Shaping a nanobody against an algal prefoldin

The target is a prefoldin, or possibly one domain of it, from the green algal family Scenedesmaceae. Its site is mostly helical, combining a stretch near the start of the chain with one that runs into the C-terminal tail.

Target sequence: MPEEKRQQEDLQPFIELQEKLAMNISFQQAVQQQLQRSMISTKRSELTLQELSSMSNSVPMYKQVGKAYFMAPMQQVVDELKDDISGSQDEAKKLVQQREHADKAIRATEAEIQELMKAHPEAVKQLAAMGS

Starting nanobody (VHH): QVQLVESGGGLVQAGGSLRLSCAASGLTFSSANLGWFRQAPGKEREFVAAINTGGGTKYADSVKGRFTISRDNSKNTQYLQMNSLKPEDTAVYYCAARARPGPTTRLPVIYWGQGTQVTVSS

Co-folded model of the target and the binder:
Amino acid sequence: MPEEKRQQEDLQPFIELQEKLAMNISFQQAVQQQLQRSMISTKRSELTLQELSSMSNSVPMYKQVGKAYFMAPMQQVVDELKDDISGSQDEAKKLVQQREHADKAIRATEAEIQELMKAHPEAVKQLAAMGS
Amino acid sequence: QVQLVESGGGLVQAGGSLRLSCAASGLTFSSANLGWFRQAPGKEREFVAAINTGGGTKYADSVKGRFTISRDNSKNTQYLQMNSLKPEDTAVYYCAARARPGPTTRLPVIYWGQGTQVTVSS
């Protein structure tokens, strides 16, 4: 019982840190994918807004009908796009903060692995067998 | 999320053969160095075999000539062919993959499977 625990512990701390590192990387990748989707959505909304502005300058309005109905629907779409862009930009700011937090966690875990490597040269030799 | 799953372990008589497989999801094996480790009861986990991205192989002295590591990148799978098995080969066998550092990491990441039991009876 004690001998089995001791022998497992020679590589076990490395395995645990590697699992922690993999988990932090997976989380960062998920945040990065969410950030990319948010940036694409924002860009699509910006291009749509730019296109609508161009179209509204080339579309005549009938002021004597007293009906700004066509302008009101387009203006409502424009306002919603602006709100979407603002919301997406706020979300992107939160995602950038989460990405930075994940990066710090990755760096901290890498530092722990490097310190463990200094303390355990026998384990380093075995892991090096998979190439360097 | 990276996952490595071993299969092919079991009970075999001395002199027999087994073929272990390890399939991955979330990691492309063609760009990783691959390997097998094993841990017998009461012993440290030890290196068994490795194969690099170029197909170069390395084996522990205790298994040279009896074990062969290979990879099939089209199936995202690696194999360990174990021949002339001895009771001393009894252990839990672990699949391992050493990925290259990504854009956000400075150290290579080593992924481990959960292991598969190989028992060699006399």
């Amino acid at each position: 019982m004690p001998e089995e625990k001791r022998q497992q512990e020679d590589l076990q701390p490395f395995i645990e840190l590697q699992e922690k590192l993999a988990m932090n990387i997976s989380f960062q990748q998920a945040v990065q994918q969410q950030l990319q989707r948010s940036m694409i959505s924002t860009k699509r909304s910006e291009l749509t807004l730019q296109e609508l502005s161009s179209m509204s300058n080339s579309v005549p309005m009938y002021k004597q009908v007293g009906k700004a109905y066509f302008m009101a629907p387009m203006q409502q779409v424009v306002d919603e796009l602006k709100d979407d862009i603002s919301g997406s930009q706020d979300e992107a700011k939160k995602l950038v903060q989460q990405r930075e937090h994940a990066d710090k966690a990755i760096r901290a875990t890498e530092a722990e692995i490097q310190e463990l490597m200094k303390a355990h040269p026998e384990a380093v030799k075995q892991l090096a067998a998979m190439g360097s | 999320q990276v996952q490595l799953v071993e299969s092919g372990g079991g009970l075999v008589q001395a002199g027999g053969s087994l073929r272990l497989s390890c399939a991955a999801s979330g990691l492309t094996f063609s760009s990783a160095n691959l390997g097998w480790f094993r841990q017998a009861p009461g012993k440290e986990r030890e290196f068994v075999a490795a194969i690099n991205t170029g197909g170069g192989t390395k084996y522990a002295d205790s298994v040279k000539g009896r074990f062969t590591i290979s990879r099939d990148n089209s199936k995202n799978t690696q194999y360990l062919q174990m021949n002339s098995l001895k009771p001393e080969d009894t252990a839990v066998y672990y699949c391992a993959a050493r990925a290259r550092p990504g854009p956000t990491t400075r150290l290579p990441v080593i992924y481990w499977g959960q292991g598969t039991q190989v028992t060699v009876s006399s």

Numbering is sequential along each chain and follows no antibody scheme. All structures and outcomes here are computed predictions, untested by experiment. Each trial changes the parent, meaning the best binder so far, and changes carry forward only where stated.

Problem 1. In the binder's CDR3 loop, L107 rests against target E110, I113 and Q114, and its backbone hydrogen-bonds to E110. What does L107F do?

Solution. Computed binding goes down. The variant has no reliable pose, so it is only an inference that a rigid ring fits this helical surface less well than leucine.

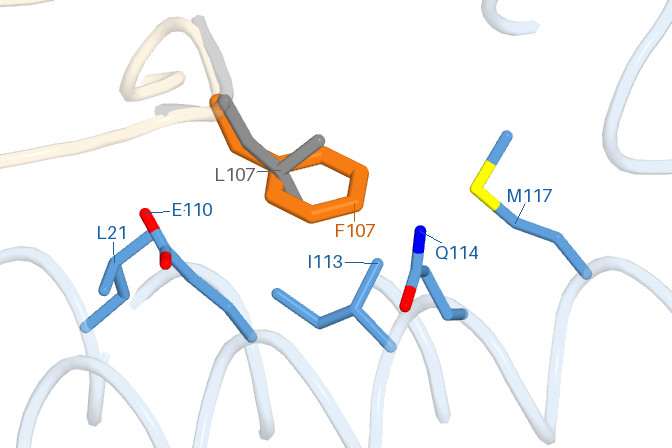
L107F beside target E110, I113 and Q114, with the old side chain gray, the new one orange and target residues blue. Dashes in these pictures mark polar contacts in a single prediction; only those that persist from model to model count as bonds in the text.

Problem 2. Binder T105, in CDR3, lies against target I25. How does T105V fare?

Solution. Predicted affinity is lower, and the binder's placement is uncertain. Valine has nearly the shape of threonine, which suggests that the hydroxyl matters.

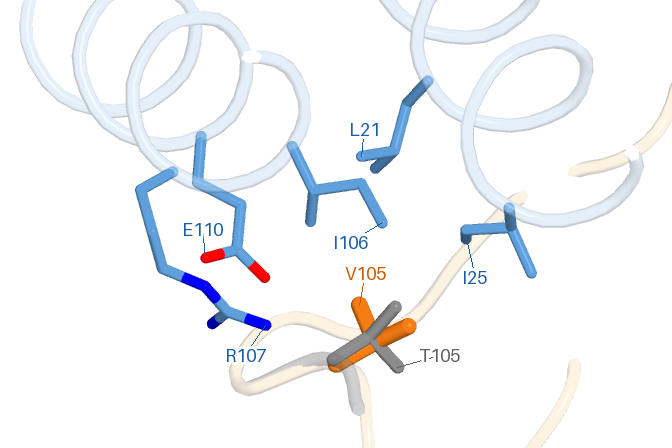
T105V near target I25, R107 and E110.

Problem 3. Binder G35 in CDR1 grazes target M130. In CDR3, T104 hydrogen-bonds to target Q28, while R106 and L107 bond to target E110 through their backbones. What follows from G35F, T104Y, R106I and L107M?

Solution. Computed binding falls sharply. With no dependable pose, the loss cannot be assigned to any one change.

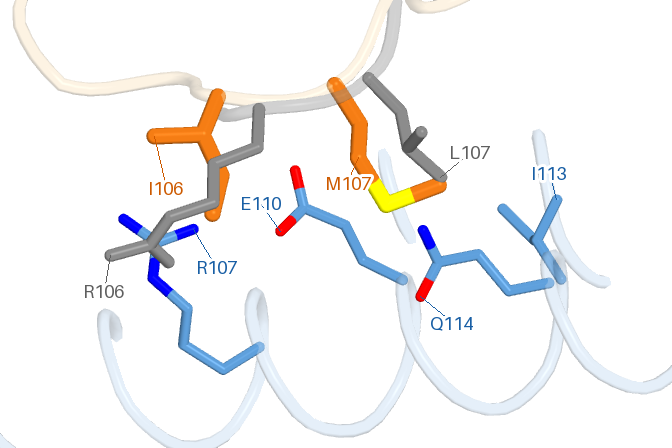
L107M and R106I overlaid on the parent's pose, near target R107, E110 and I113.

Problem 4. Binder N33 in CDR1 hydrogen-bonds to the backbone of target M130, which A96 in CDR3 also touches. What if N33D and A96L accompany R106Q and L107F, beside target E110?

Solution. The set is predicted to impair binding and yields no trustworthy contacts. L107F is unfavorable alone and may contribute.

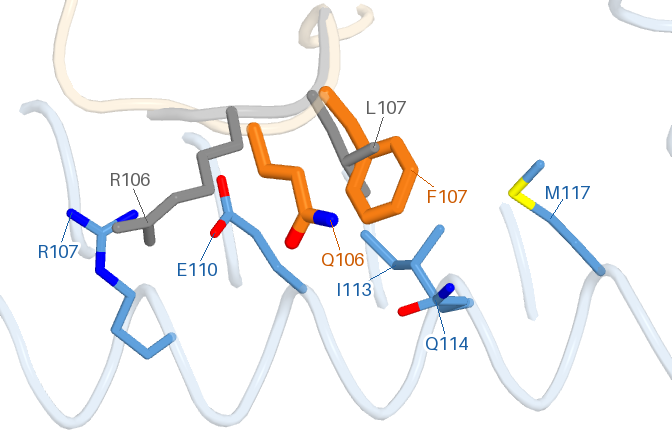
L107F and R106Q near target R107, E110 and Q114.

Problem 5. Binder A50 in CDR2 brushes target A129 and M130, and binder R106 lies against the similarly charged target R107. What do A50S and R106G do?

Solution. Predicted affinity is lower, with the pose unresolved. Glycine removes the charge but may loosen the loop, though its effect cannot be separated from the serine's.

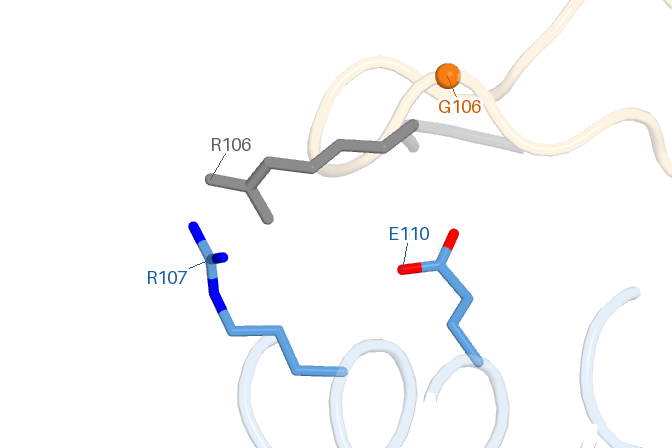
R106G beside target R107 and E110.

Problem 6. In CDR3, A97 and P108 lightly touch target M130 and Q18 respectively, R106 adjoins target R107, and Y111 meets target A22. How do A97L, R106H, P108I and Y111A fare?

Solution. Computed binding drops steeply, and no clear pose emerges. Losing proline's stiffness or tyrosine's surface could matter, but neither is isolated.

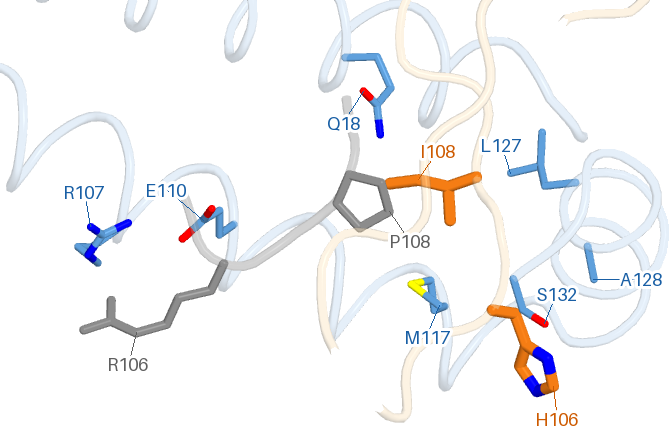
R106H and P108I overlaid on the parent's pose, near target Q18, R107 and E110.

Problem 7. Binder A96, T105, R106 and V109 contact target M130, I25, R107 and L21 respectively. What comes of A96L, T105I, R106G and V109I?

Solution. Predicted affinity is much lower. Extra bulk and a more flexible loop are possible causes, but there is no reliable geometry to check.

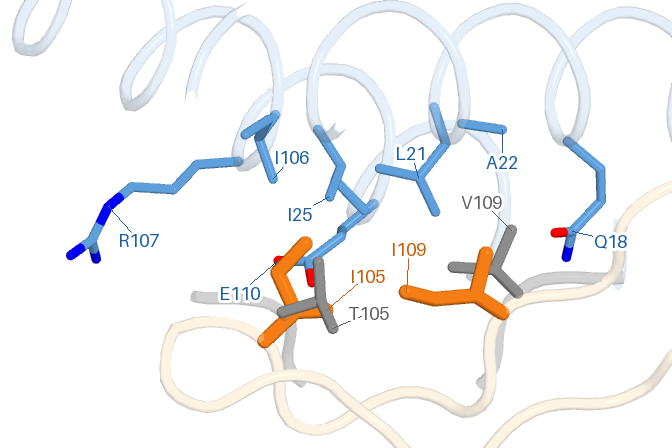
V109I and T105I near target L21, A22 and I25.

Problem 8. Binder I110 in CDR3 touches target Q18 and bonds to it through the backbone. What does I110F do?

Solution. It is predicted to improve binding and joins the parent. The backbone bond goes, but the ring keeps touching target Q18 and reaches L127 and M130. Covering these nonpolar side chains probably outweighs the lost bond.

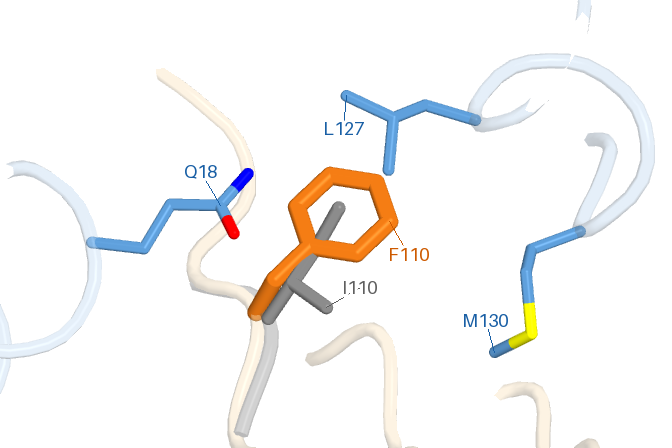
I110F with target Q18, L127 and M130.

Problem 9. In CDR3, R100 has no lasting target contact, while R106 sits near target R107 and bonds to target E110. How do R100Q and R106K fare?

Solution. Computed binding goes up, and both changes carry forward. Lysine keeps the backbone bond and, although still positive, avoids the close approach to target R107. Binder V109 also gains contact with target A22. Reduced repulsion is plausible, but neither change is tested alone.

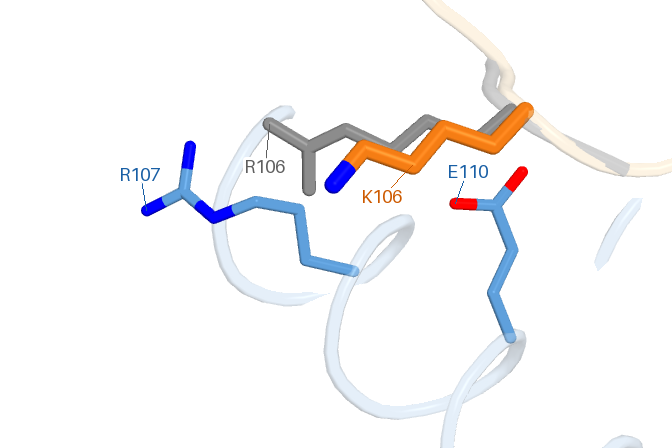
R106K beside target R107 and E110.

Problem 10. Binder R98 in CDR3 lies along target M130 and G131. What is the effect of R98D?

Solution. Predicted affinity is far lower. Aspartate touches target M130 but not G131, and binder E44 loses contact with target E9. A short, charged side chain probably replaces arginine's long stem poorly.

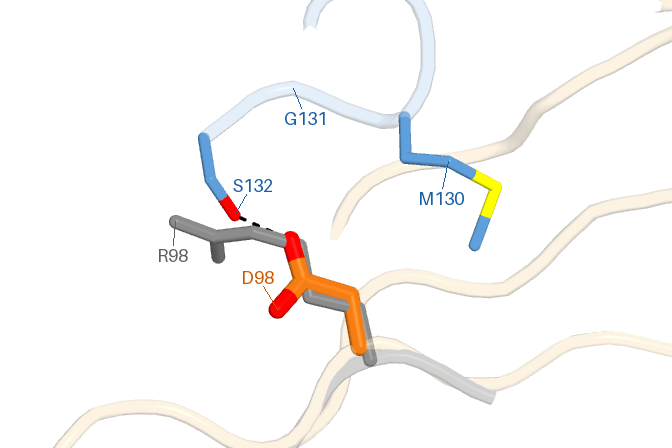
R98D near target M130, G131 and S132.

Problem 11. Binder T104 touches and hydrogen-bonds to target Q28. What does T104Y do?

Solution. Computed binding is essentially unchanged, so the parent stays. Tyrosine spreads over target I25, Q28 and Q29 and makes a backbone bond to target R107, but gives up the Q28 bond. Binder N33 gains packing with target M130, binder T105 replaces L107 in bonding to target E110, and L107 leaves target Q114. Gains and losses seem to cancel.

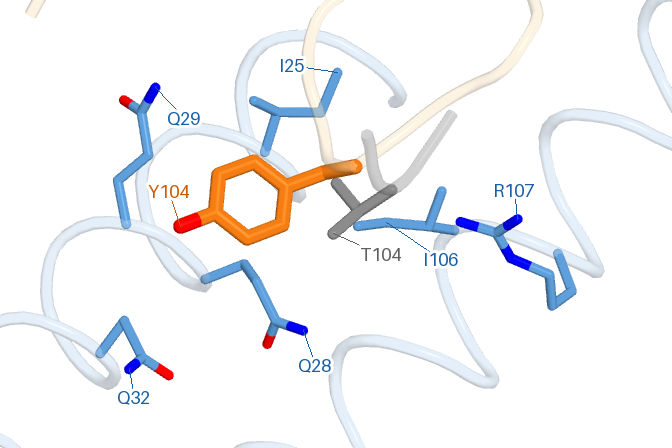
T104Y with target I25, Q28, Q29 and R107.

Problem 12. Binder A97 only skims target M130. How does A97Y fare?

Solution. It is predicted to impair binding severely. Tyrosine makes no more contact than alanine, and target Q18 loses its hydrogen bond to binder W112 while gaining one to the backbone of binder F110. The bulk may distort the base of CDR3.

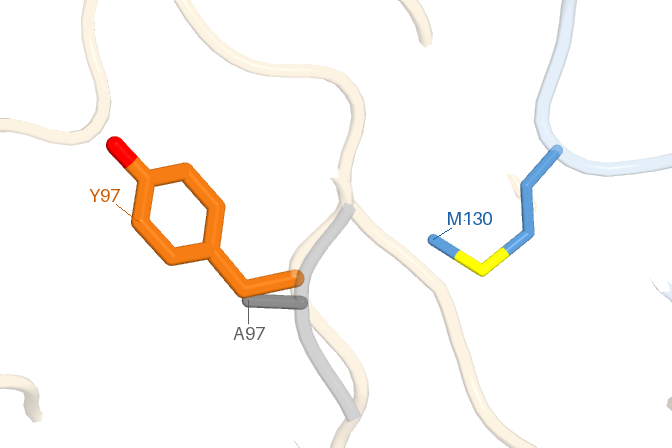
A97Y near target M130.

Problem 13. Binder V109 in CDR3 now sits against target A22 and I25. What happens with V109E?

Solution. Computed binding goes down sharply, leaving no credible pose. Burying a charge against this nonpolar patch is likely to be costly.

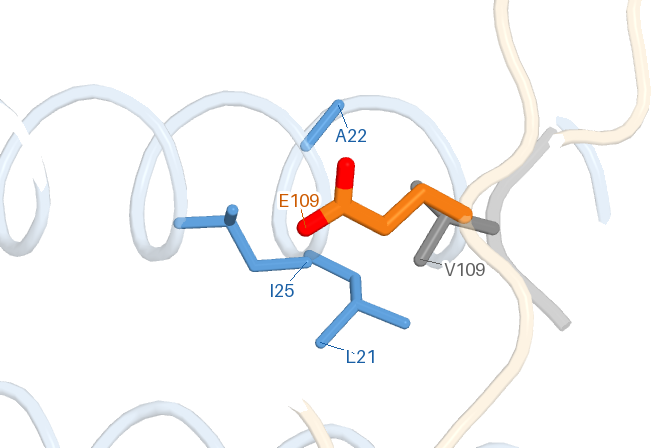
V109E overlaid on the parent's pose, near target L21, A22 and I25.

Problem 14. Binder R98 meets target M130 and G131, and binder G102 has no stable contact. Binder V109 covers target A22 and I25, and binder F110 covers target Q18, L127 and M130. What do R98A, G102S, V109I and F110Y do?

Solution. Predicted affinity is much lower. Isoleucine adds target L21, serine grazes target Q29, and tyrosine adds hydrogen bonds with target Q18 and L127. However, alanine scarcely reaches the tail, and binder L107 and W112 lose their bonds to target E110 and Q18. These losses may dominate, though no single change can be blamed.

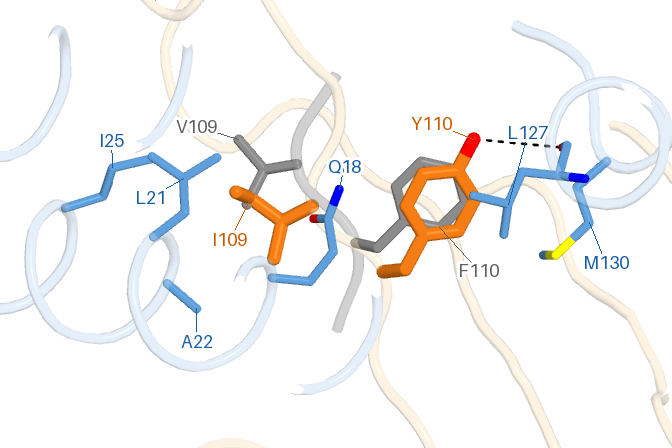
F110Y and V109I with target Q18, L21, I25, L127 and M130.

Problem 15. Binder F110 bridges target Q18, L127 and M130. What does F110L do?

Solution. Computed binding falls greatly, and the pose becomes uncertain. Since isoleucine also trails phenylalanine, the broad ring seems to matter beyond simple hydrophobicity.

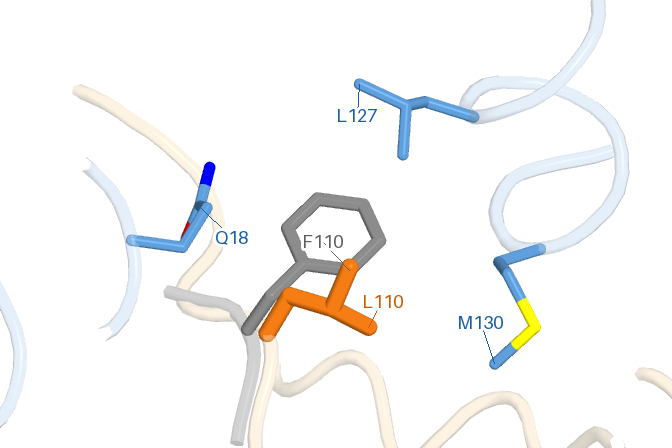
F110L with target Q18, L127 and M130.

Problem 16. In CDR1, T28 has no persistent contact and L34 brushes target M130. Binder R98 lies on target M130 and G131, and binder T104 bonds to target Q28. How do T28I, L34M, R98M and T104Y fare?

Solution. Predicted affinity is higher, and all four enter the parent. The CDR1 changes add no contacts, while binder M98 keeps arginine's without the charge. Binder Y104 again covers target I25, Q28 and Q29, with binder T105 taking over the bond to target E110 and binder L107 leaving target Q114. As T104Y alone is neutral, the gain probably involves the other changes, perhaps methionine's nonpolar reach.

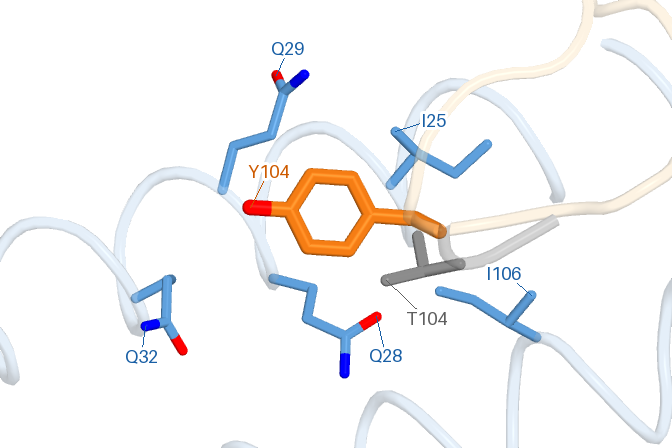
T104Y with target I25, Q28 and Q29.

Problem 17. Binder G102 has no regular partner, and binder L107 now rests on target E110 and I113. What follows from G102S and L107V?

Solution. The pair is predicted to impair binding. Serine finds no steady contact, and valine touches target Q114 in place of E110 and I113. The shorter branch may fit less well, though losing glycine could also affect the loop.

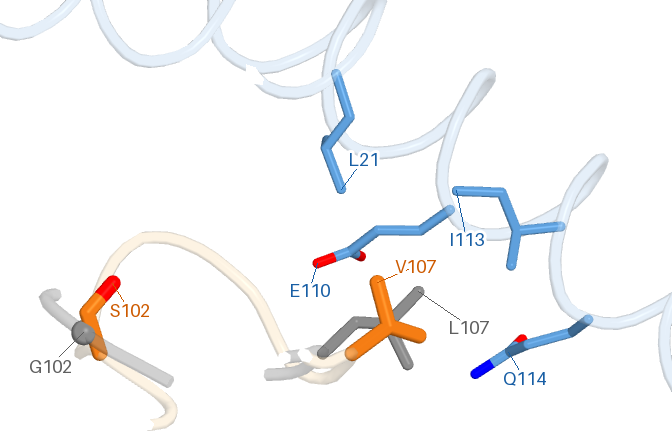
L107V and G102S with target E110, I113 and Q114.

The best design comes from trial 16 and carries T28I, L34M, R98M, R100Q, T104Y, R106K and I110F. Its predicted binding is far better than the start's, with moderate confidence in the modelled interface.

Final sequence: QVQLVESGGGLVQAGGSLRLSCAASGLIFSSANMGWFRQAPGKEREFVAAINTGGGTKYADSVKGRFTISRDNSKNTQYLQMNSLKPEDTAVYYCAAMAQPGPYTKLPVFYWGQGTQVTVSS

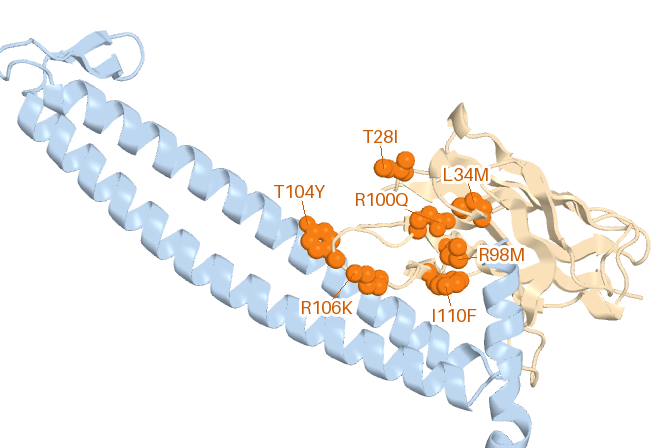
The final complex, with the target pale blue, the binder pale orange and side chains that differ from the start as orange spheres.

The predictions favor a binder that surrounds target M130 and lays CDR3 across the neighboring helices. The clearest preference is phenylalanine at binder position 110, joining target Q18 to L127 and M130. They also favor a long side chain at binder 98, valine at 109 against target A22 and I25, threonine at 105 near target E110, and leucine at 107 against target I113. Binder position 104 accepts threonine or tyrosine, while lysine at 106 is supported only together with R100Q. The binder's framework residues F37, R45, F47 and W112 supply further contacts, although no trial varies them.

The predictions disfavor acidic residues at binder 98 or 109, a bulky ring at 97 or 107, removing the hydroxyl at 105, and an aliphatic side chain in place of the ring at 110.